# Reshaping an antibody against an archaeal HTH protein

A largely helical surface, rich in lysine and arginine and edged by loops, is where this antibody Fv sits on its target, an HTH domain-containing protein from Candidatus Bathyarchaeota archaeon. All structures and binding effects here are computed, not measured in a laboratory.

Target: MYILRLSDLEKYILRTLSSSDKPLTCIEIARKLGIDGRKIAGKLRALKRLNYVIESDKKYSITHRGRDALLDL

Starting antibody: VH: EVQLVESGGGLVQPGGSLRLSCAASGFSLSSLEMHWVRQAPGKGLEWVASIQHGNGITSYADSVKGRFTISADTSKNTAYLQMNSLRAEDTAVYYCARLQLSDDSDTLFFFYWGQGTLVTVSS VL: DIQMTQSPSSLSASVGDRVTITCRASQSKSYSLAWYQQKPGKAPKLLIYSDDALLSGVPSRFSGSRSGTDFTLTISSLQPEDFATYYCQQLSFLRFTLTFGQGTKVEIK

A model of the two together, with the target as the first chain:
Amino acid sequence: MYILRLSDLEKYILRTLSSSDKPLTCIEIARKLGIDGRKIAGKLRALKRLNYVIESDKKYSITHRGRDALLDL
Amino acid sequence: EVQLVESGGGLVQPGGSLRLSCAASGFSLSSLEMHWVRQAPGKGLEWVASIQHGNGITSYADSVKGRFTISADTSKNTAYLQMNSLRAEDTAVYYCARLQLSDDSDTLFFFYWGQGTLVTVSS
Amino acid sequence: DIQMTQSPSSLSASVGDRVTITCRASQSKSYSLAWYQQKPGKAPKLLIYSDDALLSGVPSRFSGSRSGTDFTLTISSLQPEDFATYYCQQLSFLRFTLTFGQGTKVEIK
């Protein structure tokens, strides 16, 4: 249900984090995707509110709920 | 000006190999994804492979998995499709297409396509 | 995996006709759907993305809509330059693969 309400960019960010072997900063995500960091920051805040990502020391990683959202479960 | 140009197509015998190139200009390949899509003569579009440039993650259609390898060389701003163990059913025009993000709706789409390069697999 | 079933496979129409092409997804997932036009010997040209967003420069006679798993491309008044083959396409974010409908050839009557 929640995956139906995510933007394409939010889904792409989740996939990027899911495929990363380490937590990433907002700037690192923006650089990997070639997308403006302000836009990435906004999407990370939205994903954090949904508990799809967690932030620690300015780095972001995907949660179990975030991975379930990518699997459409 | 954003431009994608495929090259490397040609005639090859079954079991042979070809390497296709997709040269990009007007943008850096270090962002988002490049995809290969093929179209057999008189047939529809079929997705073949993709590469996410920032992390090197690749995906393949089941019909080509194990035989085709997608890659990119960011220093040459070029994506590649290595095609091995070619079969008659691989005969198609091969397009490269770039995944993009819309400015205002955060939607991903494919606006930029190359002109295509023909691969013919025949005895 | 998501299957896209496009109908009809071909149709004959006259200039001025209203044309409707349908794609049905096998699952109701949160995927972006696009519509492309392709003329012989040319690459596909994007018309509509995000189900119903008309790309800048595409004539307003083209429109897209969605109802559940049914996606529709409509040409309100067919023009001579609209005789082409049309494809729907979805991007799967789980596997990041593309799925195309089999195409609809619009021919002059």

Numbering runs sequentially along each chain. Antibody residues are marked heavy or light; all others are the target's. Each candidate is built on the best design so far and compared with it.

## Heavy L32R and G54S

Problem: What do heavy L32R in CDR-H1 and G54S in CDR-H2 do together?

Solution: The candidate is predicted to bind more tightly, and both replacements are kept. Heavy Leu32 lay against Tyr12, whereas arginine hydrogen-bonds to the backbone of Gly34. Heavy Ser54 packs against Lys32 and forms backbone hydrogen bonds where glycine hardly reached. Exposed target backbone plausibly suits these donors, though neither earns separate credit.

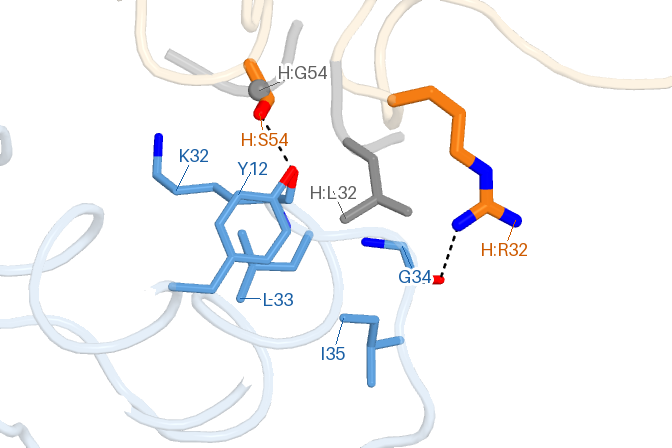
Heavy L32R and G54S near Tyr12, Lys32 and Gly34, with old side chains gray, new ones orange and target residues blue. Here and below, any dashes link polar atoms that lie close in one sampled model; only those that persist from model to model count as bonds in the text.

## Heavy D106Q and L108R

Problem: How does CDR-H3 respond to heavy D106Q and L108R?

Solution: The modelled interaction gets far weaker, and no reliable pose emerges. Heavy Asp106 formed salt bridges with Lys39 and Lys43, while heavy Leu108 packed against Asp8 and Tyr12. Removing an acid and adding a base probably suits this positive surface poorly.

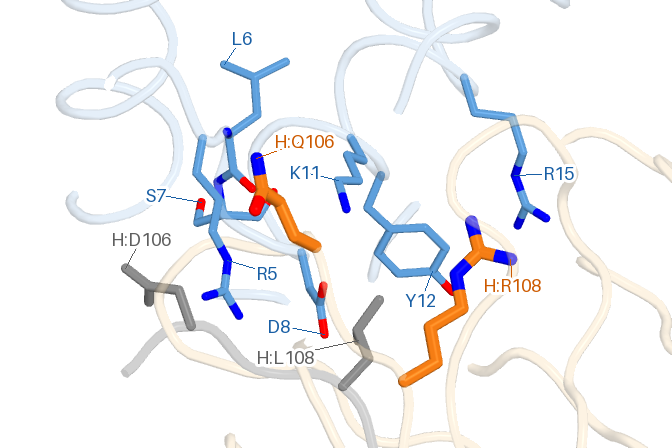
Heavy D106Q and L108R, overlaid on the earlier pose, near Asp8, Lys11 and Tyr12.

## Heavy L108F

Problem: What happens with an aromatic ring in CDR-H3, through heavy L108F?

Solution: It is predicted to bind worse. Phenylalanine keeps leucine's contacts with Asp8 and Tyr12 and adds Leu9. However, hydrogen bonds from heavy Gln52 to Arg15 and heavy Asn55 to Thr16 disappear, so the local gain may cost fit elsewhere.

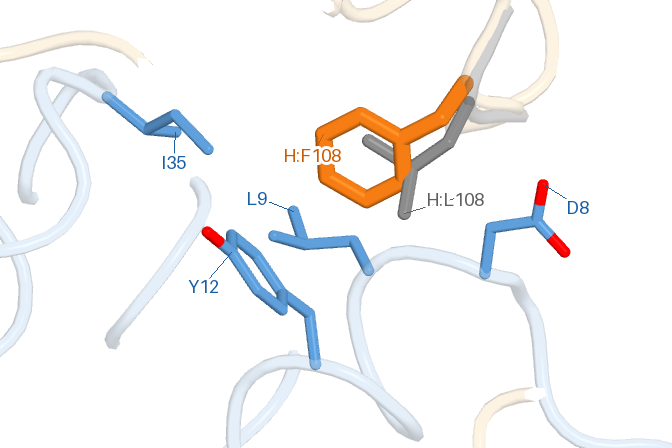
Heavy L108F beside Asp8, Leu9 and Tyr12.

## Heavy R32S and D103Y

Problem: What follows from heavy R32S with D103Y in CDR-H3?

Solution: Predicted binding weakens. Serine loses arginine's bond to Gly34, and two CDR-H2 hydrogen bonds also go. Heavy Tyr103 keeps its backbone bond to Lys39 and adds packing, but removes a negative charge near that lysine. Either replacement could be responsible.

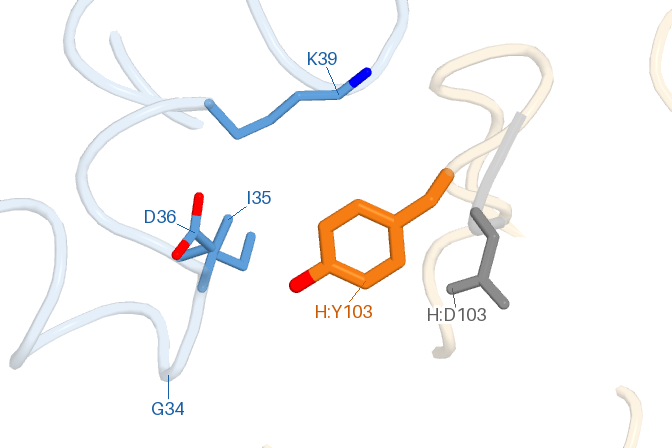
Heavy D103Y near Ile35, Asp36 and Lys39.

## Heavy E33W

Problem: What does heavy E33W do in CDR-H1?

Solution: This candidate is predicted to bind far more weakly, with no dependable pose. Heavy Glu33 hydrogen-bonded to Tyr12 and formed a salt bridge with Arg15. Bulky, neutral tryptophan cannot reproduce that pairing.

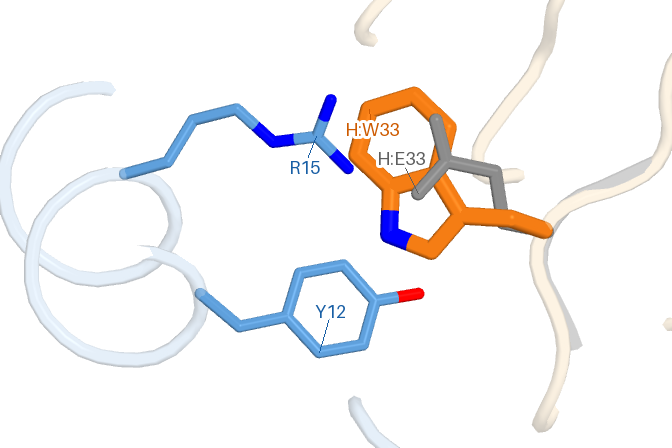
Heavy E33W, overlaid on the earlier pose, beside Tyr12 and Arg15.

## Heavy N55G and light Y31M

Problem: How do heavy N55G in CDR-H2 and light Y31M in CDR-L1 fare?

Solution: The modelled interaction gets weaker. Glycine gives up the bond to Thr16, and methionine loses tyrosine's bond to the Leu73 backbone. Both only graze the target, and heavy Gln52 loses its bonds to Tyr12 and Arg15, so the cost may be shared.

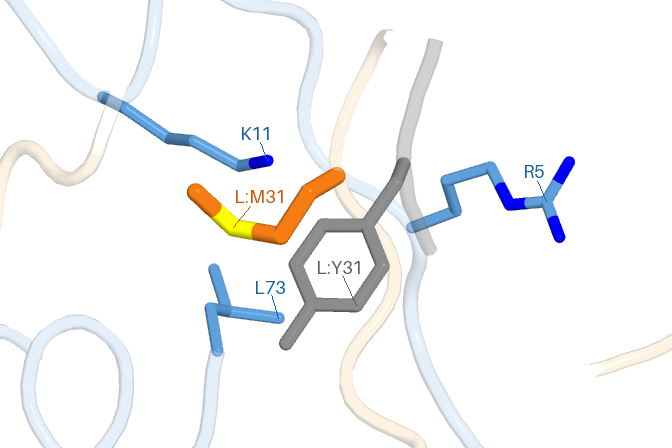
Light Y31M near Arg5, Lys11 and Leu73.

## Heavy S54A and S102R

Problem: What comes of heavy S54A with S102R in CDR-H3?

Solution: The pair is predicted to bind much worse. Alanine still contacts Lys32 but lacks serine's hydroxyl bond to its backbone. Heavy Ser102 brushed Lys39, while arginine finds no lasting partner. Charge repulsion may contribute, but these small contact changes hardly explain so large a drop.

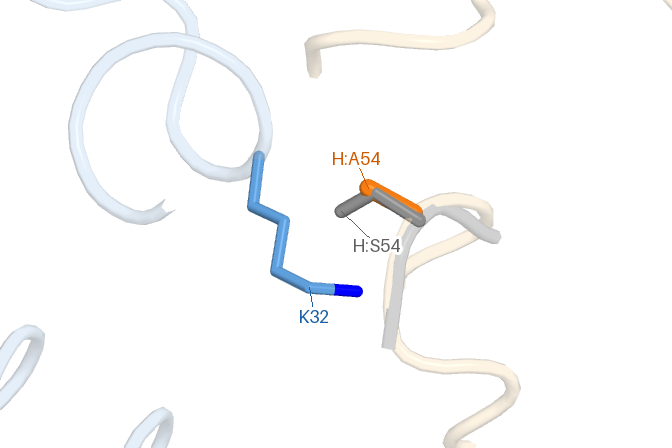
Heavy S54A beside Lys32.

## Light S30Q and Y31D

Problem: How does CDR-L1 respond to light S30Q and Y31D?

Solution: Binding is predicted to be weaker. Light Gln30 loses serine's backbone bond to Lys11. Light Asp31 trades tyrosine's bond to Leu73 for salt bridges with Arg5 and Lys11, but also lies near Asp8, whose like charge may offset the gain.

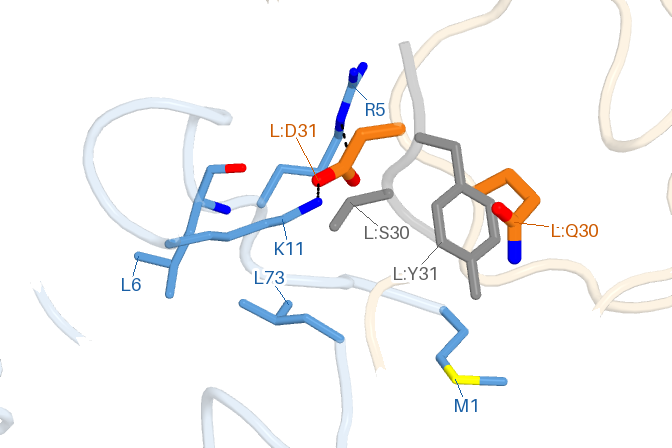
Light Y31D and S30Q near Arg5, Lys11 and Leu73.

## Heavy E33Y

Problem: What does a ring bearing a hydroxyl do, through heavy E33Y?

Solution: The modelled interaction becomes far weaker, and the pose is uncertain. Tyrosine can form hydrogen bonds but cannot replace glutamate's salt bridge to Arg15. With tryptophan, this suggests the position needs negative charge, less bulk, or both.

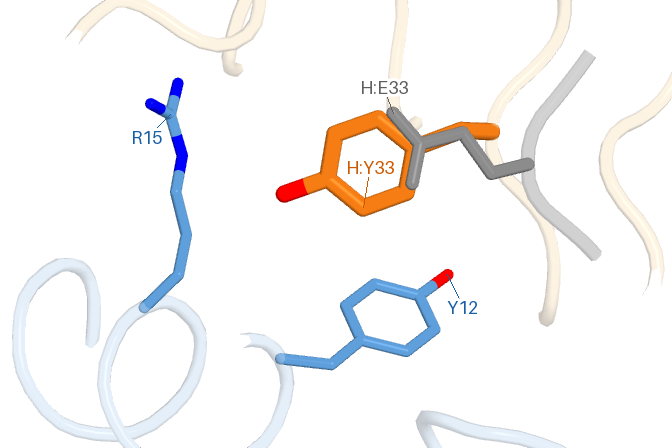
Heavy E33Y, overlaid nowhere but in its close-up, beside Tyr12 and Arg15.

## Heavy S31Q

Problem: What does a longer side chain do in CDR-H1, through heavy S31Q?

Solution: Predicted binding is about the same, and the replacement is not kept. Serine skimmed Arg31 through Gly34, while glutamine packs against Gly34. This position appears to tolerate extra length without profiting from it.

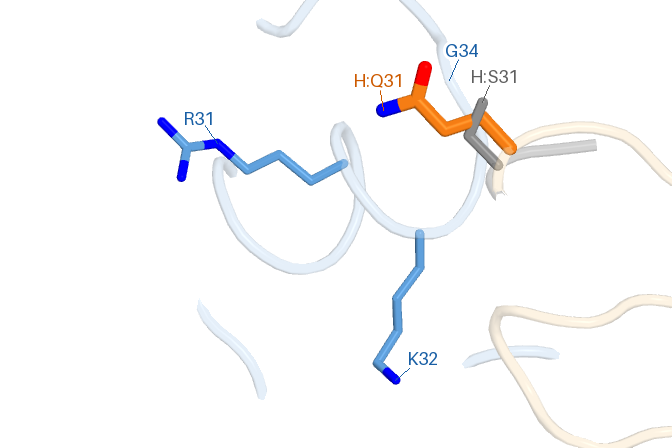
Heavy S31Q near Arg31, Lys32 and Gly34.

## Heavy N55V

Problem: What happens when heavy N55V makes this CDR-H2 position nonpolar?

Solution: The candidate is predicted to bind better and becomes the best design so far. Asparagine hydrogen-bonded to Thr16, and valine packs against it instead. Threonine offers a methyl group as well as a hydroxyl, so compact nonpolar contact may serve better, with less cost in shedding water.

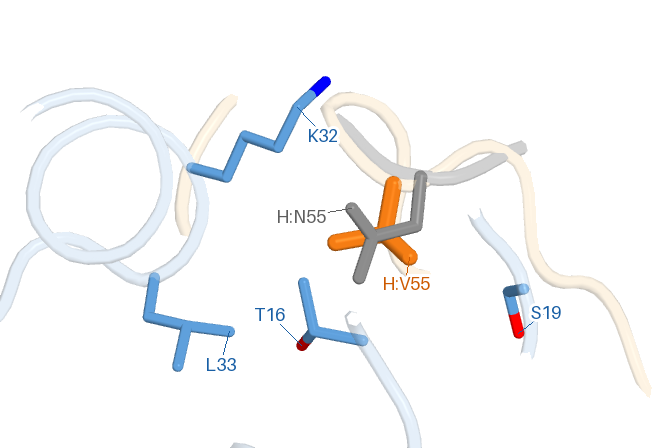
Heavy N55V near Thr16, Ser19 and Leu33.

## Light F96D

Problem: What does an acid do in CDR-L3, through light F96D?

Solution: The modelled interaction weakens. Phenylalanine lay against Arg15; aspartate keeps contact and adds a salt bridge, while heavy Leu99 loses Tyr12. Since heavy Glu33 already pairs with Arg15, a broad ring may be worth more than a second acid.

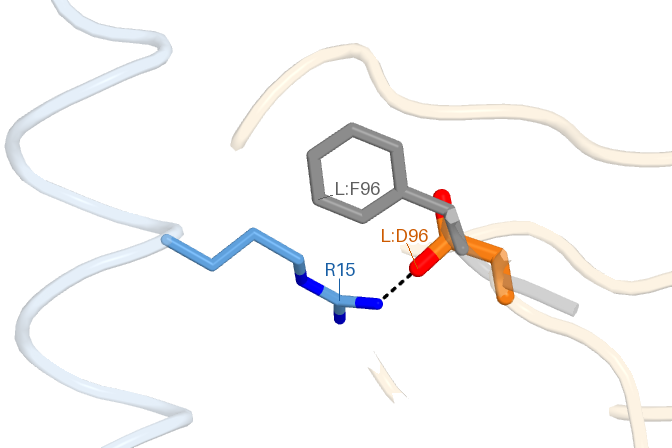
Light F96D beside Arg15.

## Heavy Q52D and V55Q

Problem: How do heavy Q52D and V55Q affect CDR-H2?

Solution: They are predicted to bind far more weakly. Heavy Asp52 gains a salt bridge to Arg15, which glutamine only brushed, and heavy Gln55 adds hydrogen bonds to Arg15 and Thr16. Yet light Ser30 and light Ser32 lose their bonds to Lys11 and Asp8. Crowding polar groups around Arg15 may shift the whole fit.

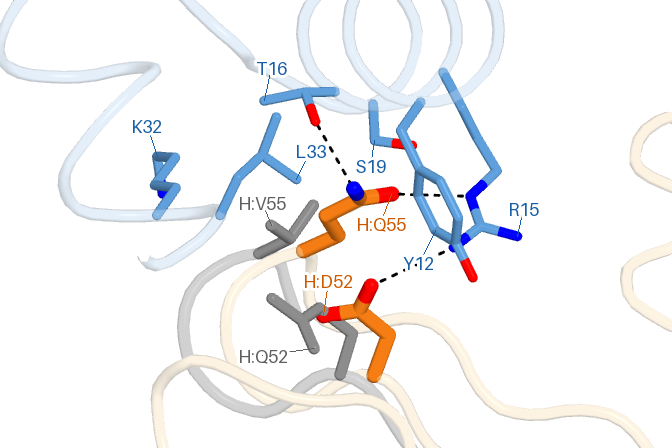
Heavy V55Q and Q52D near Tyr12, Arg15 and Thr16.

## Heavy D106E

Problem: What does one extra methylene do, in heavy D106E?

Solution: The candidate is predicted to bind worse. Glutamate retains the backbone bond to Asp8 and the salt bridge to Lys43, but loses aspartate's links to Leu9 and Lys39. The charge is unchanged, so length evidently matters.

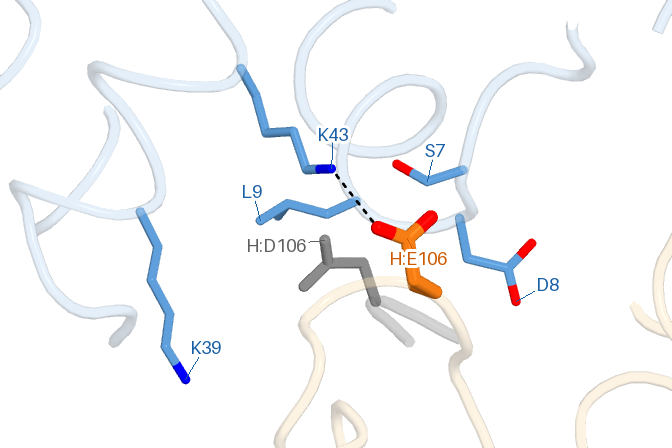
Heavy D106E near Asp8, Leu9, Lys39 and Lys43.

## Heavy L108F and light L91Y

Problem: How does heavy L108F fare with light L91Y in CDR-L3?

Solution: The modelled interaction gets weaker. Light Tyr91 reaches Arg15 with a hydrogen bond where leucine had no steady contact. Heavy Phe108, however, loses leucine's hold on Tyr12 and only grazes Asp8, and two CDR-L1 bonds vanish. The two rings may compete for space.

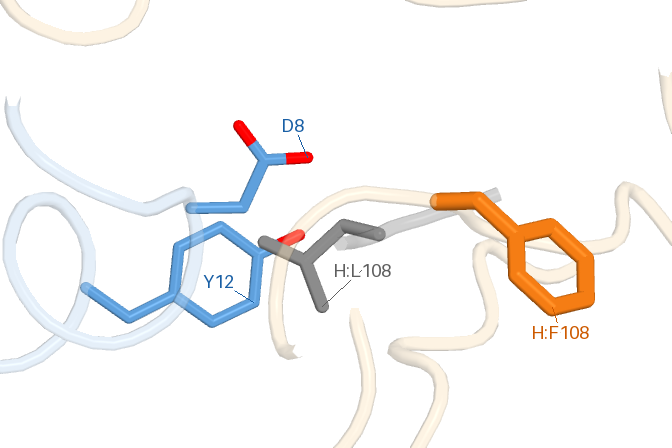
Heavy L108F near Asp8 and Tyr12.

## Heavy S31T and light F93V

Problem: What results from heavy S31T with light F93V in CDR-L3?

Solution: Predicted binding is essentially unchanged, and neither is kept. Threonine packs against Lys32, Leu33 and Gly34, which serine only skimmed. Valine keeps phenylalanine's contacts with Lys11 and Tyr12, loses Asp8 and gains a backbone bond to Arg15. Gains and losses may cancel.

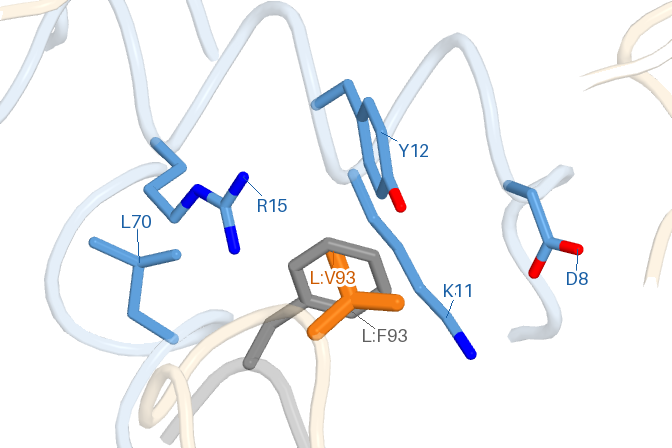
Light F93V near Asp8, Lys11, Tyr12 and Arg15.

## Heavy L101H and T107K

Problem: How does CDR-H3 respond to heavy L101H and T107K?

Solution: The pair is predicted to bind more weakly. Heavy Leu101 packed against Leu9 and Ile35; the more polar histidine trades Leu9 for Tyr12, perhaps suiting this greasy patch less well. Heavy Lys107, like threonine, scarcely reaches Asp8 and forms no salt bridge.

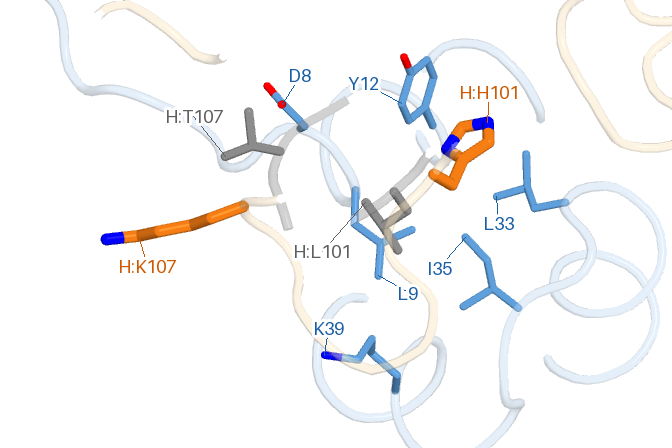
Heavy L101H and T107K near Asp8, Leu9, Tyr12 and Ile35.

## Heavy S31T and L108F

Problem: What do heavy S31T and L108F do together?

Solution: The modelled interaction gets stronger, and both are kept. Threonine firms up serine's glancing contacts with Lys32 and Gly34. Phenylalanine preserves leucine's contacts and adds Leu9, this time without losses elsewhere. Heavy L108F weakened predicted binding twice before, so its value seems to depend on context, perhaps heavy Thr31, heavy Val55 or both.

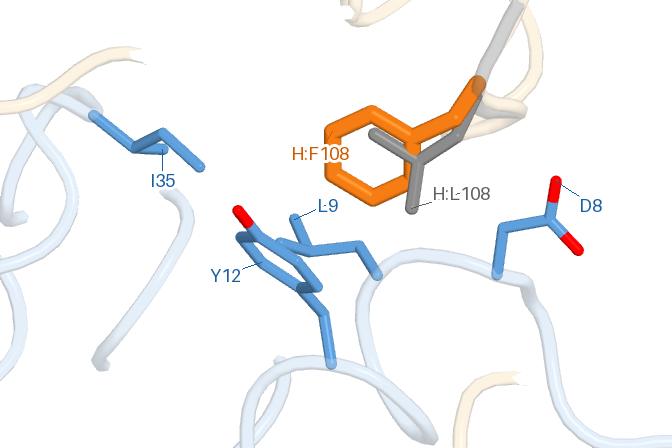
Heavy L108F beside Asp8, Leu9, Tyr12 and Ile35.

## The resulting design

The best design overall carries heavy S31T, L32R, G54S, N55V and L108F. It is predicted to bind far more tightly than the starting antibody, with a confidently modelled interface.

Final antibody: VH: EVQLVESGGGLVQPGGSLRLSCAASGFSLSTREMHWVRQAPGKGLEWVASIQHSVGITSYADSVKGRFTISADTSKNTAYLQMNSLRAEDTAVYYCARLQLSDDSDTFFFFYWGQGTLVTVSS VL: DIQMTQSPSSLSASVGDRVTITCRASQSKSYSLAWYQQKPGKAPKLLIYSDDALLSGVPSRFSGSRSGTDFTLTISSLQPEDFATYYCQQLSFLRFTLTFGQGTKVEIK

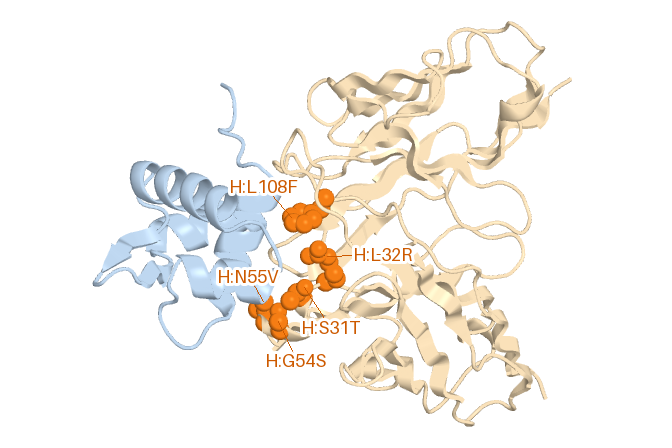
The whole final complex, with the target pale blue, the antibody pale orange and changed side chains as orange spheres.

## What this target wants

The predictions favor two acidic anchors: heavy Glu33 facing Tyr12 and Arg15, and the short heavy Asp106 between Lys39 and Lys43. Around them, they favor nonpolar packing, with heavy Leu101 on Leu9 and Ile35, heavy Val55 on Thr16, light Phe96 on Arg15 and, in the right setting, heavy Phe108 on Leu9 and Tyr12. The backbone at Lys32 and Gly34 appears to welcome donors such as heavy Ser54 and heavy Arg32, with heavy Thr31 packed alongside. Light Ser30 and light Tyr31 are worth keeping near Lys11.

The predictions disfavor aromatic rings at heavy position 33, a longer acid at heavy position 106 and further acids around Arg15. Every candidate that added a basic residue to CDR-H3 also fared worse, though always with a second replacement. A new salt bridge or hydrogen bond is no guarantee of tighter predicted binding, especially when contacts elsewhere give way.